A helical surface that mixes aliphatic side chains and a tryptophan with acidic groups poses a double chemical problem: a binder must shield the nonpolar atoms from water while leaving the carboxylates solvated or hydrogen-bonded. Such a site on the flagellar biosynthesis regulator FlaF from Hyphomicrobiales was the target for a nanobody (VHH). All structures were predicted, and every judgement of binding was computed from them, not measured.

Target sequence: MIQVSYAEIESDSLVGSREREHQLLDQSIAMMDKALAEGPQSLAAVEAMHFTVRIWTHLLQDLAGTDNELPDDLRASLISIGIWILKEAESVRQGEGGSVEQIRDITMILRDGLQ

Starting nanobody sequence: EVQLVESGGGLVQPGRSLTLSCAASGFTLSKVIMGWYRQAPGKQRELVAAIFGSLIYYADSVKGRFTISRDNAKNSIYLQMNSLRPEDTALYYCAAFDPGANRDYWGQGTQVTVSS

Backbone model:
Amino acid sequence: MIQVSYAEIESDSLVGSREREHQLLDQSIAMMDKALAEGPQSLAAVEAMHFTVRIWTHLLQDLAGTDNELPDDLRASLISIGIWILKEAESVRQGEGGSVEQIRDITMILRDGLQ
Amino acid sequence: EVQLVESGGGLVQPGRSLTLSCAASGFTLSKVIMGWYRQAPGKQRELVAAIFGSLIYYADSVKGRFTISRDNAKNSIYLQMNSLRPEDTALYYCAAFDPGANRDYWGQGTQVTVSS
Repeated sequence: MIQVSYAEIESDSLVGSREREHQLLDQSIAMMDKALAEGPQSLAAVEAMHFTVRIWTHLLQDLAGTDNELPDDLRASLISIGIWILKEAESVRQGEGGSVEQIRDITMILRDGLQ
Repeated sequence: EVQLVESGGGLVQPGRSLTLSCAASGFTLSKVIMGWYRQAPGKQRELVAAIFGSLIYYADSVKGRFTISRDNAKNSIYLQMNSLRPEDTALYYCAAFDPGANRDYWGQGTQVTVSS
């Protein structure tokens, strides 16, 4: 399993960026699977939500950029989902509801659909 | 009022096909994530397939055998299930998620049983 560091998340490399995005989403999914096995108040859940928030903060910045090549409708949909993911992850972290399973399921849809 | 109504389940022999249908009312499919989940007895529910705009997902266990599709005019999604196996036996649910409203919706489920 490939572990991605904070430094690699902040890297703005054009070479392999789609492969990097897929790797980040894969890592997020793997961490959320562990969180589901250990429970929503576990250390695994804290780590999964923190990582998910970090990657989506960067992905949303890229989606908002004026040089993004995605079709406008898809880009808007991904921004809406990303905003929801940030809010849902925070609810999980605060113990105020939120569903790690739903974040993971939606992340799987995005990972496979964005190839 | 939002409703999801599944149909098309049944008892079939291994290797055969079924098509599940889910008719939605009360919202527009193009703005939500639509999916099929299944739950076998004693197991956790799993996401089988989903569609959101042009994005499509399949679980590894069904890739190449199942096809999800959407008909916006009929406000419906479908799951074409080919080469069915006994391990596909489950209660299949249609689900919708609207991220803008932070709401999910579930149908009642339709039983698929694959047995000799």

Residues were numbered sequentially along each chain, not by an antibody scheme. In the starting model, binder I33 in CDR1 lay against target I106. In CDR2, A50 met target I109, F52 met S77 and I81, L55 met L74 and G113, and Y57 covered M108, I109 and D112. The CDR3 residues F97, P99 and N102 gathered around target W84. From the framework, Y37 hydrogen-bonded to target D105, L47 rested on D105 and I109, and R45 formed a salt bridge with E101. This nanobody was the initial running best.

The first design combined I33->E in CDR1 with Y57->M and Y58->W in CDR2, and was predicted to be severely damaging. No reliable binding mode emerged, so any explanation was an inference from the old contacts. Glutamate would have brought a charge against target I106, and methionine would have removed the ring covering M108, I109 and D112. Binder Y58 had only grazed target D112.

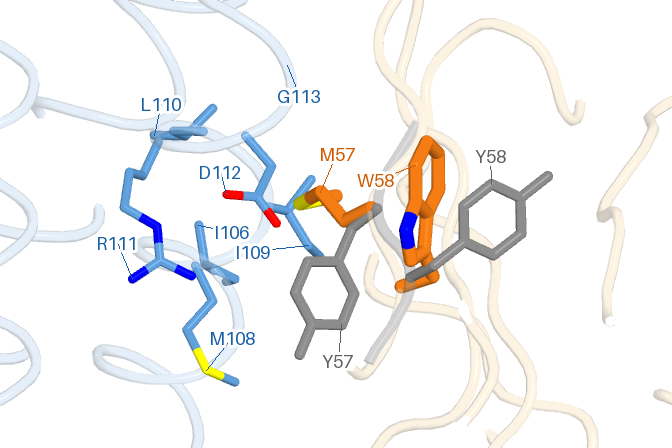
Y57->M and Y58->W laid onto the earlier pose near target M108, I109 and D112, with old side chains in gray, new ones in orange and target residues in blue. Here and below, any dashes link polar atoms that lie close in one sampled model; the text goes by what most predictions agree on, which may be fewer bonds.

With I56->F in CDR2 and F97->R in CDR3, predicted affinity decreased sharply. The nanobody could not be placed with confidence. Binder I56 had been peripheral, whereas F97 had nestled among target W84, Q102 and I106, a largely nonpolar setting that probably offered little compensation for burying a guanidinium group.

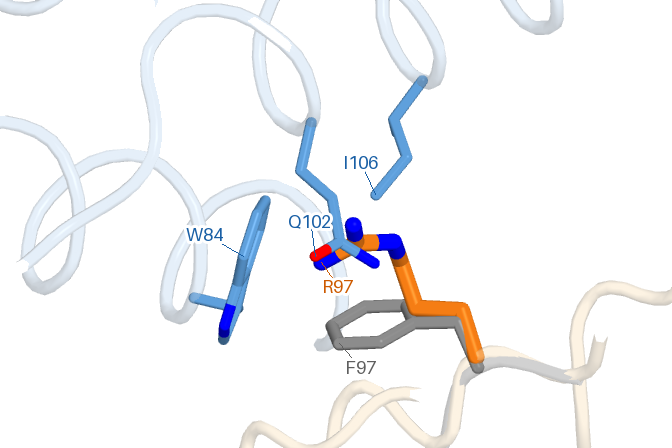
F97->R laid onto the earlier pose, beside target W84, Q102 and I106.

The next design carried I56->P, F97->Y and, also in CDR3, D104->T, and was predicted to destabilize the complex greatly. Its geometry remained uncertain. Tyrosine may have introduced a hydroxyl with no room or partner near target W84 and I106, but proline could equally have distorted CDR2. Binder D104 had made only glancing contact with target Q102.

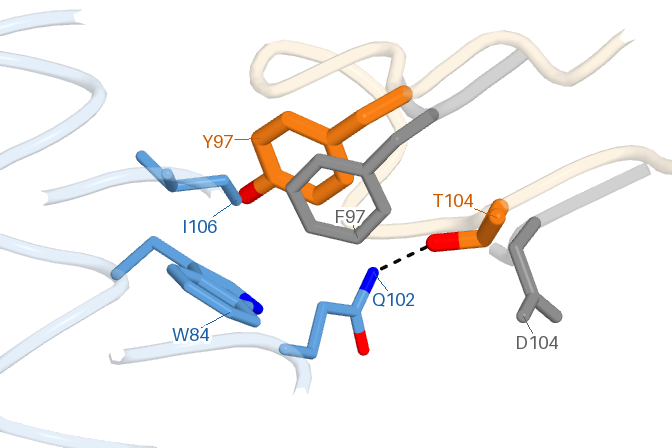
F97->Y and D104->T, shown with target W84, Q102 and I106.

Pairing I33->F with Y58->P was predicted to be very harmful, and no dependable pose was found. Phenylalanine preserved the hydrophobicity of position 33 but may have been too bulky beside target I106. Although binder Y58 had little contact to lose, proline there could have disrupted the strand supporting Y57.

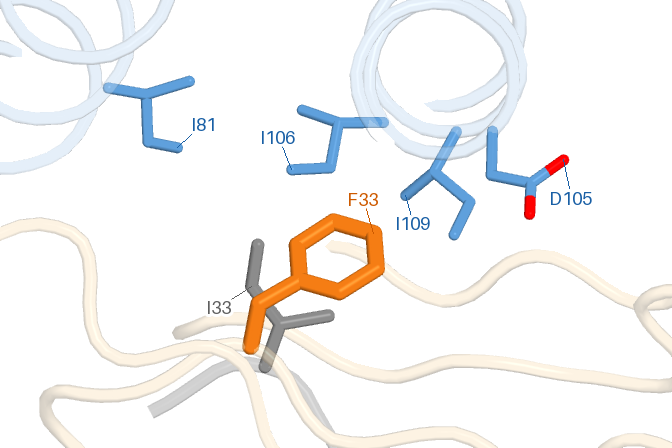
I33->F among target I81, D105, I106 and I109.

When Y58->R, F97->G and P99->L were introduced together, the modelled interface deteriorated drastically, leaving no trustworthy arrangement of the chains. Glycine deleted the ring that had met target W84, Q102 and I106, and leucine replaced a proline that had leaned on W84. Both swaps probably also made CDR3 more flexible.

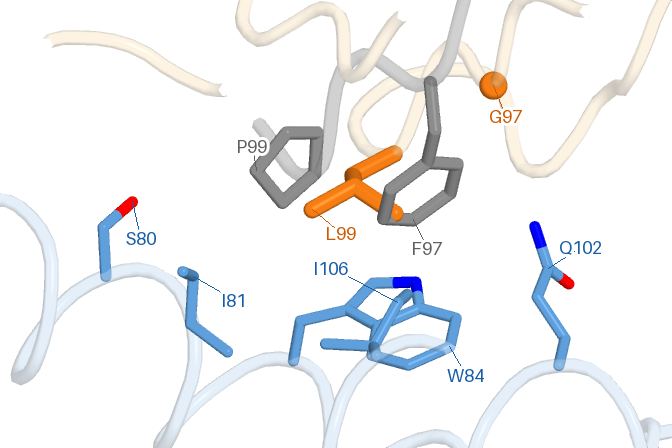
P99->L and F97->G, with target S80, I81, W84, Q102 and I106.

Y57->W with F97->L was predicted to be highly damaging. The new contacts could not be assigned. Both side chains remained hydrophobic, which suggested a problem of shape: an indole might have fitted poorly over target M108 and I109, and leucine lacked a flat aromatic surface to offer W84.

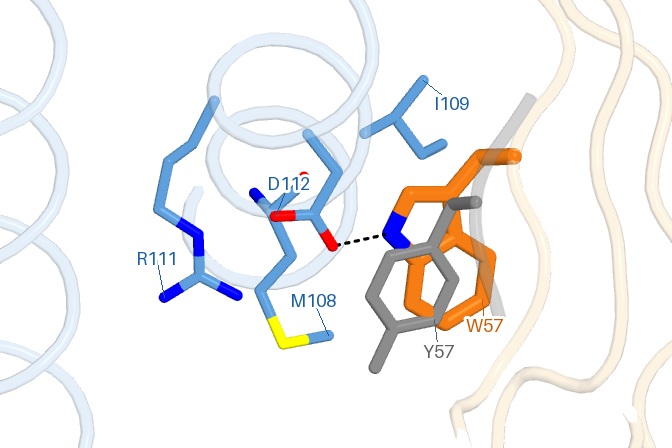
Y57->W beside target M108, I109, R111 and D112.

A design containing Y58->P, F97->L and N102->Q showed a steep decrease in predicted affinity and settled into no convincing pose. Binder F97 and N102 had both contacted target W84, the latter also through a hydrogen bond. Lengthening the amide side chain may have misaligned that bond, although its effect could not be separated from the lost ring or the new proline.

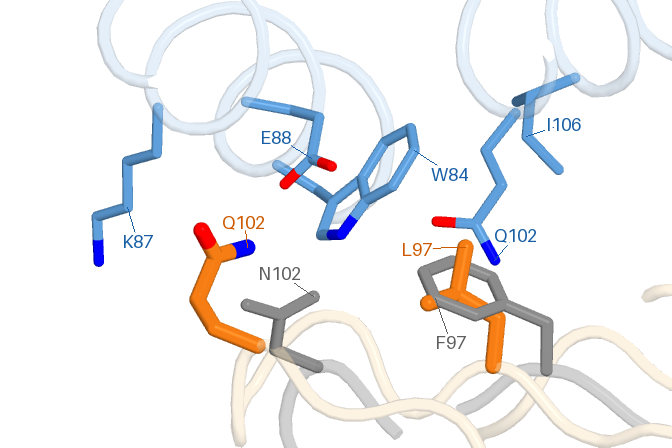
Binder swaps F97->L and N102->Q, with target W84, K87, E88, Q102 and I106.

Combining Y57->W with F97->V was predicted to destabilize the complex strongly. Again the binding mode was unresolved. The short, branched valine probably could not span target W84 and I106 as phenylalanine had, while tryptophan may have crowded the M108 and I109 patch.

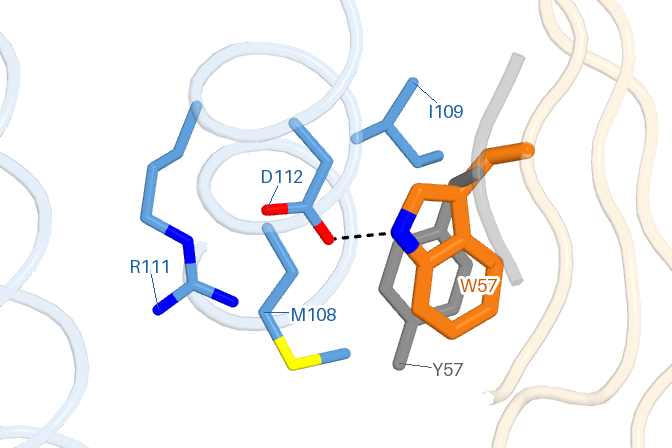
Y57->W and the target residues M108, I109, R111 and D112.

L55->A together with F97->R was predicted to be harmful. The nanobody moved to another site, where R97 formed salt bridges with target E38 and E47 and lay against L43 and A44. Binder position 55 left target L74 and G113 and merely brushed target H50 and R93. The new ion pairs apparently did not repay the loss of the original packing, and the starting nanobody remained the running best.

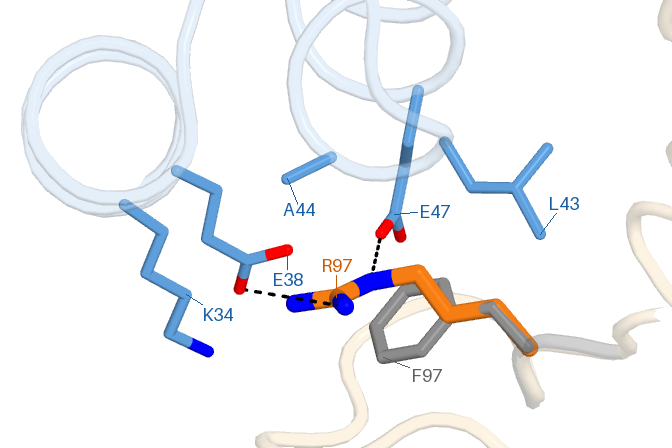
F97->R near target E38, L43, A44 and E47, with the old binder laid onto the new pose.

With T28->S in CDR1, G53->F in CDR2 and P99->A in CDR3, the modelled interface improved greatly. Where glycine had made no stable contact, F53 lay across target D73, L74 and S77. A99 sat against target S80 and I81, whereas proline had met W84, and position 28 had no persistent partner before or after. Binder I33 additionally reached target I81, and F52 reached L74 and L78, although binder R45 lost its salt bridge and L55 lost target L74. Broader nonpolar coverage of this helix plausibly outweighed those losses, but no swap was isolated. All three were carried forward in the new running best.

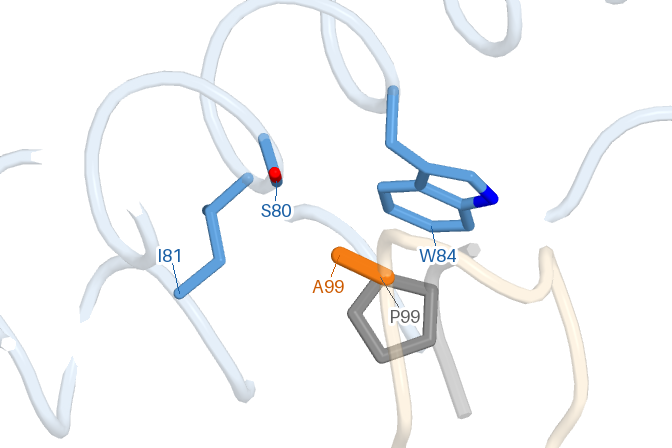
P99->A beside target S80, I81 and W84.

On this background, I56->V and N102->S were predicted to be tolerated, with essentially no change. Valine skimmed target D112 as isoleucine had. Serine gave up the hydrogen bond and most of the contact with target W84, while binder K31 gained contact with target D73 and a backbone hydrogen bond to S77, perhaps in compensation. Neither swap was retained.

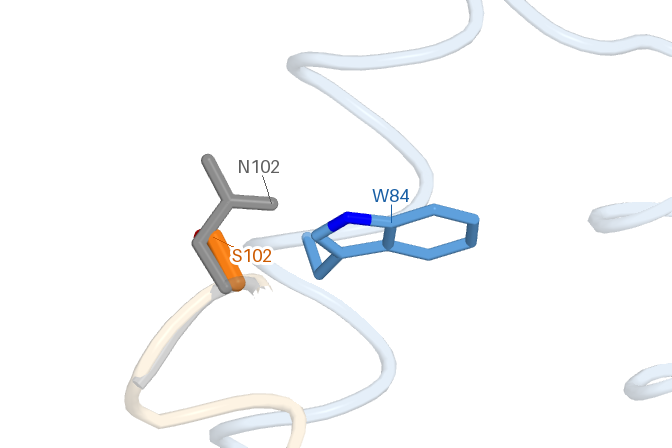
Binder swap N102->S next to target W84.

L55->M and D104->F came next, and were predicted to be advantageous. Leucine had been touching target L110 and G113, whereas the longer, flexible methionine touched L74 and G113. At position 104, a carboxylate that scarcely reached target Q102 became a ring packed against W84, Q102 and I106. Binder F97 relinquished target Q102, and K31 engaged target D73 and S77. Added hydrophobic burial was a reasonable explanation, though either swap could have supplied it. This design became the running best.

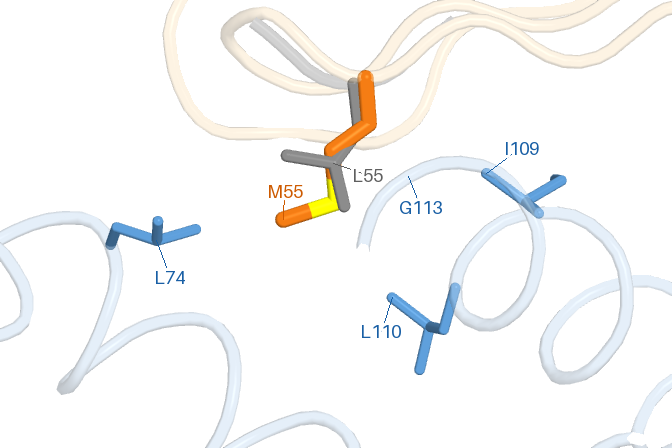
L55->M among target L74, I109, L110 and G113.

Three CDR2 swaps, A50->M, I56->T and Y57->G, decreased predicted affinity. M50 kept target I109 and added D105, and T56 remained marginal, but G57 preserved only traces of the tyrosine's contact with target I109 and D112, and none with M108. Binder L47 also lost target I109, and M55 shifted from target L74 to I109. Removal of the aromatic cover was a likely cause, possibly compounded by crowding from M50. The swaps were discarded.

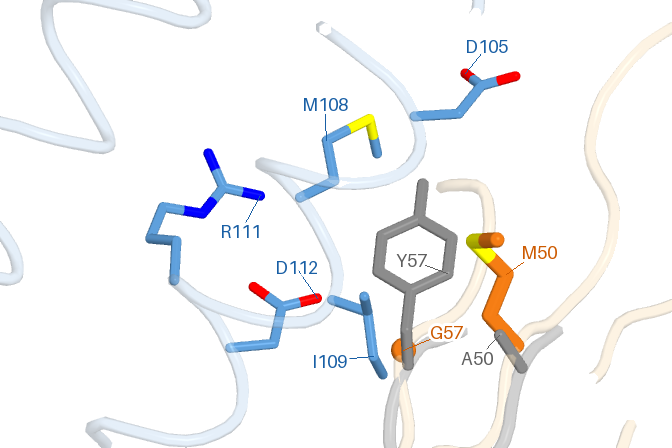
Y57->G and A50->M, with target D105, M108, I109 and D112.

V32->L in CDR1 and the reversion F104->D were predicted to be harmless but brought no gain. Position 32 made no lasting contact in either form. Aspartate surrendered the ring's packing, while binder F97 recovered target Q102. Binder K31 traded its hydrogen bond to target S77 for a salt bridge with D73, and Y37 lost its packing against target D105. F104 therefore seemed dispensable, hinting that M55 had mattered in the earlier gain. The running best was unchanged.

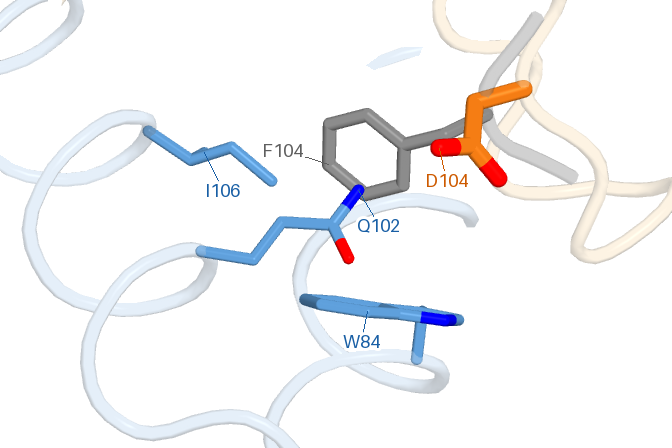
F104->D facing target W84, Q102 and I106.

After F53->H and F104->Q, predicted affinity stayed about level. Histidine kept the contacts with target D73, L74 and S77 and added a hydrogen bond to S77, while glutamine replaced aromatic packing with a hydrogen bond to target Q102. Binder K31 lost its contacts with target D73 and S77, and Y37 its packing against D105. The new polar bonds may have balanced these losses in partly polar surroundings. Neither swap was adopted.

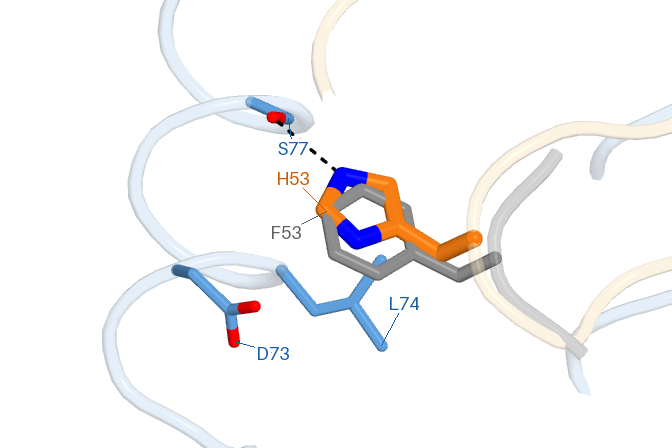
F53->H alongside target D73, L74 and S77.

The combination of I33->D, F53->R and Y57->W was predicted to be severely damaging. In an altered pose, D33 hydrogen-bonded to target S80, whereas isoleucine had contacted I81 and I106. R53 lay on target A76 and S77, having left D73 and L74, and W57 moved from the M108, I109 and D112 patch to target Q102 and I106. The cost of burying a carboxylate between two isoleucines may have contributed to the rearrangement.

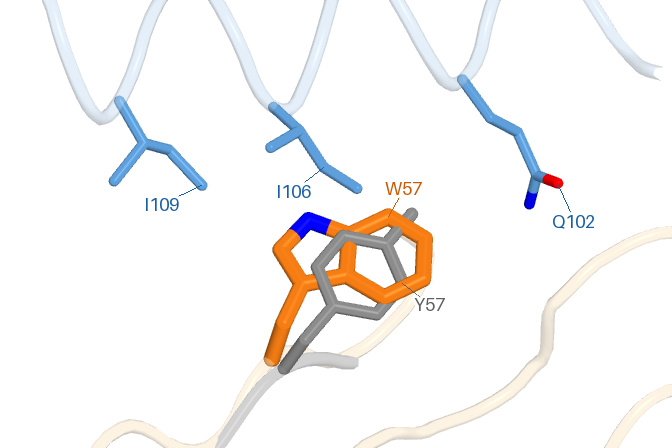
Y57->W near target Q102, I106 and I109, with the old binder laid onto the new pose.

The best design overall thus carried T28->S, G53->F, L55->M, P99->A and D104->F. Its interface was modelled with confidence and was greatly improved over that of the starting nanobody.

Final sequence: EVQLVESGGGLVQPGRSLTLSCAASGFSLSKVIMGWYRQAPGKQRELVAAIFFSMIYYADSVKGRFTISRDNAKNSIYLQMNSLRPEDTALYYCAAFDAGANRFYWGQGTQVTVSS

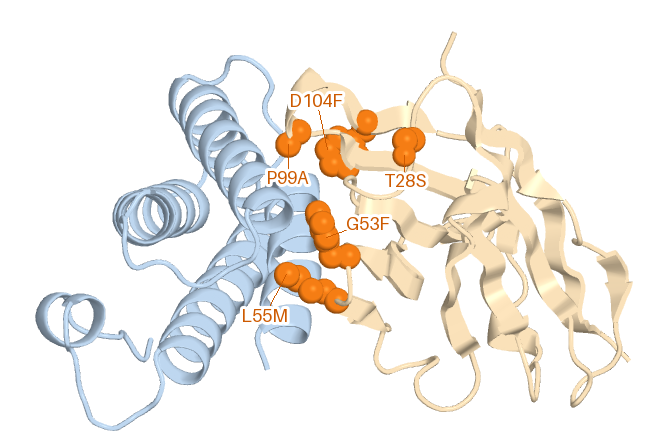
The whole final complex, with the target in pale blue, the binder in pale orange and side chains that differ from the start as orange spheres.

Taken together, the predictions favored continuous nonpolar coverage of target L74, L78, I81, W84, I106 and I109. On the binder, this meant a compact aliphatic residue at 33, phenylalanine at 97 against target W84 and I106, and tyrosine at 57 over target M108, I109 and D112. Every design that altered one of these three positions fared worse, although always with other swaps present. Binder F52, L47 and the hydrogen-bonding Y37 extended this surface but were never varied.

Around that core, the predictions favored a ring at binder position 53, either phenylalanine or histidine, together with a small residue at 99 and methionine at 55. Binder positions 102 and 104 were more permissive, accepting serine at the former and aromatic, amide or acidic side chains at the latter. The predictions disfavored designs with charge at 33 or 97, extra bulk at 33, removal or enlargement of the rings at 57 and 97, or proline at 56 or 58.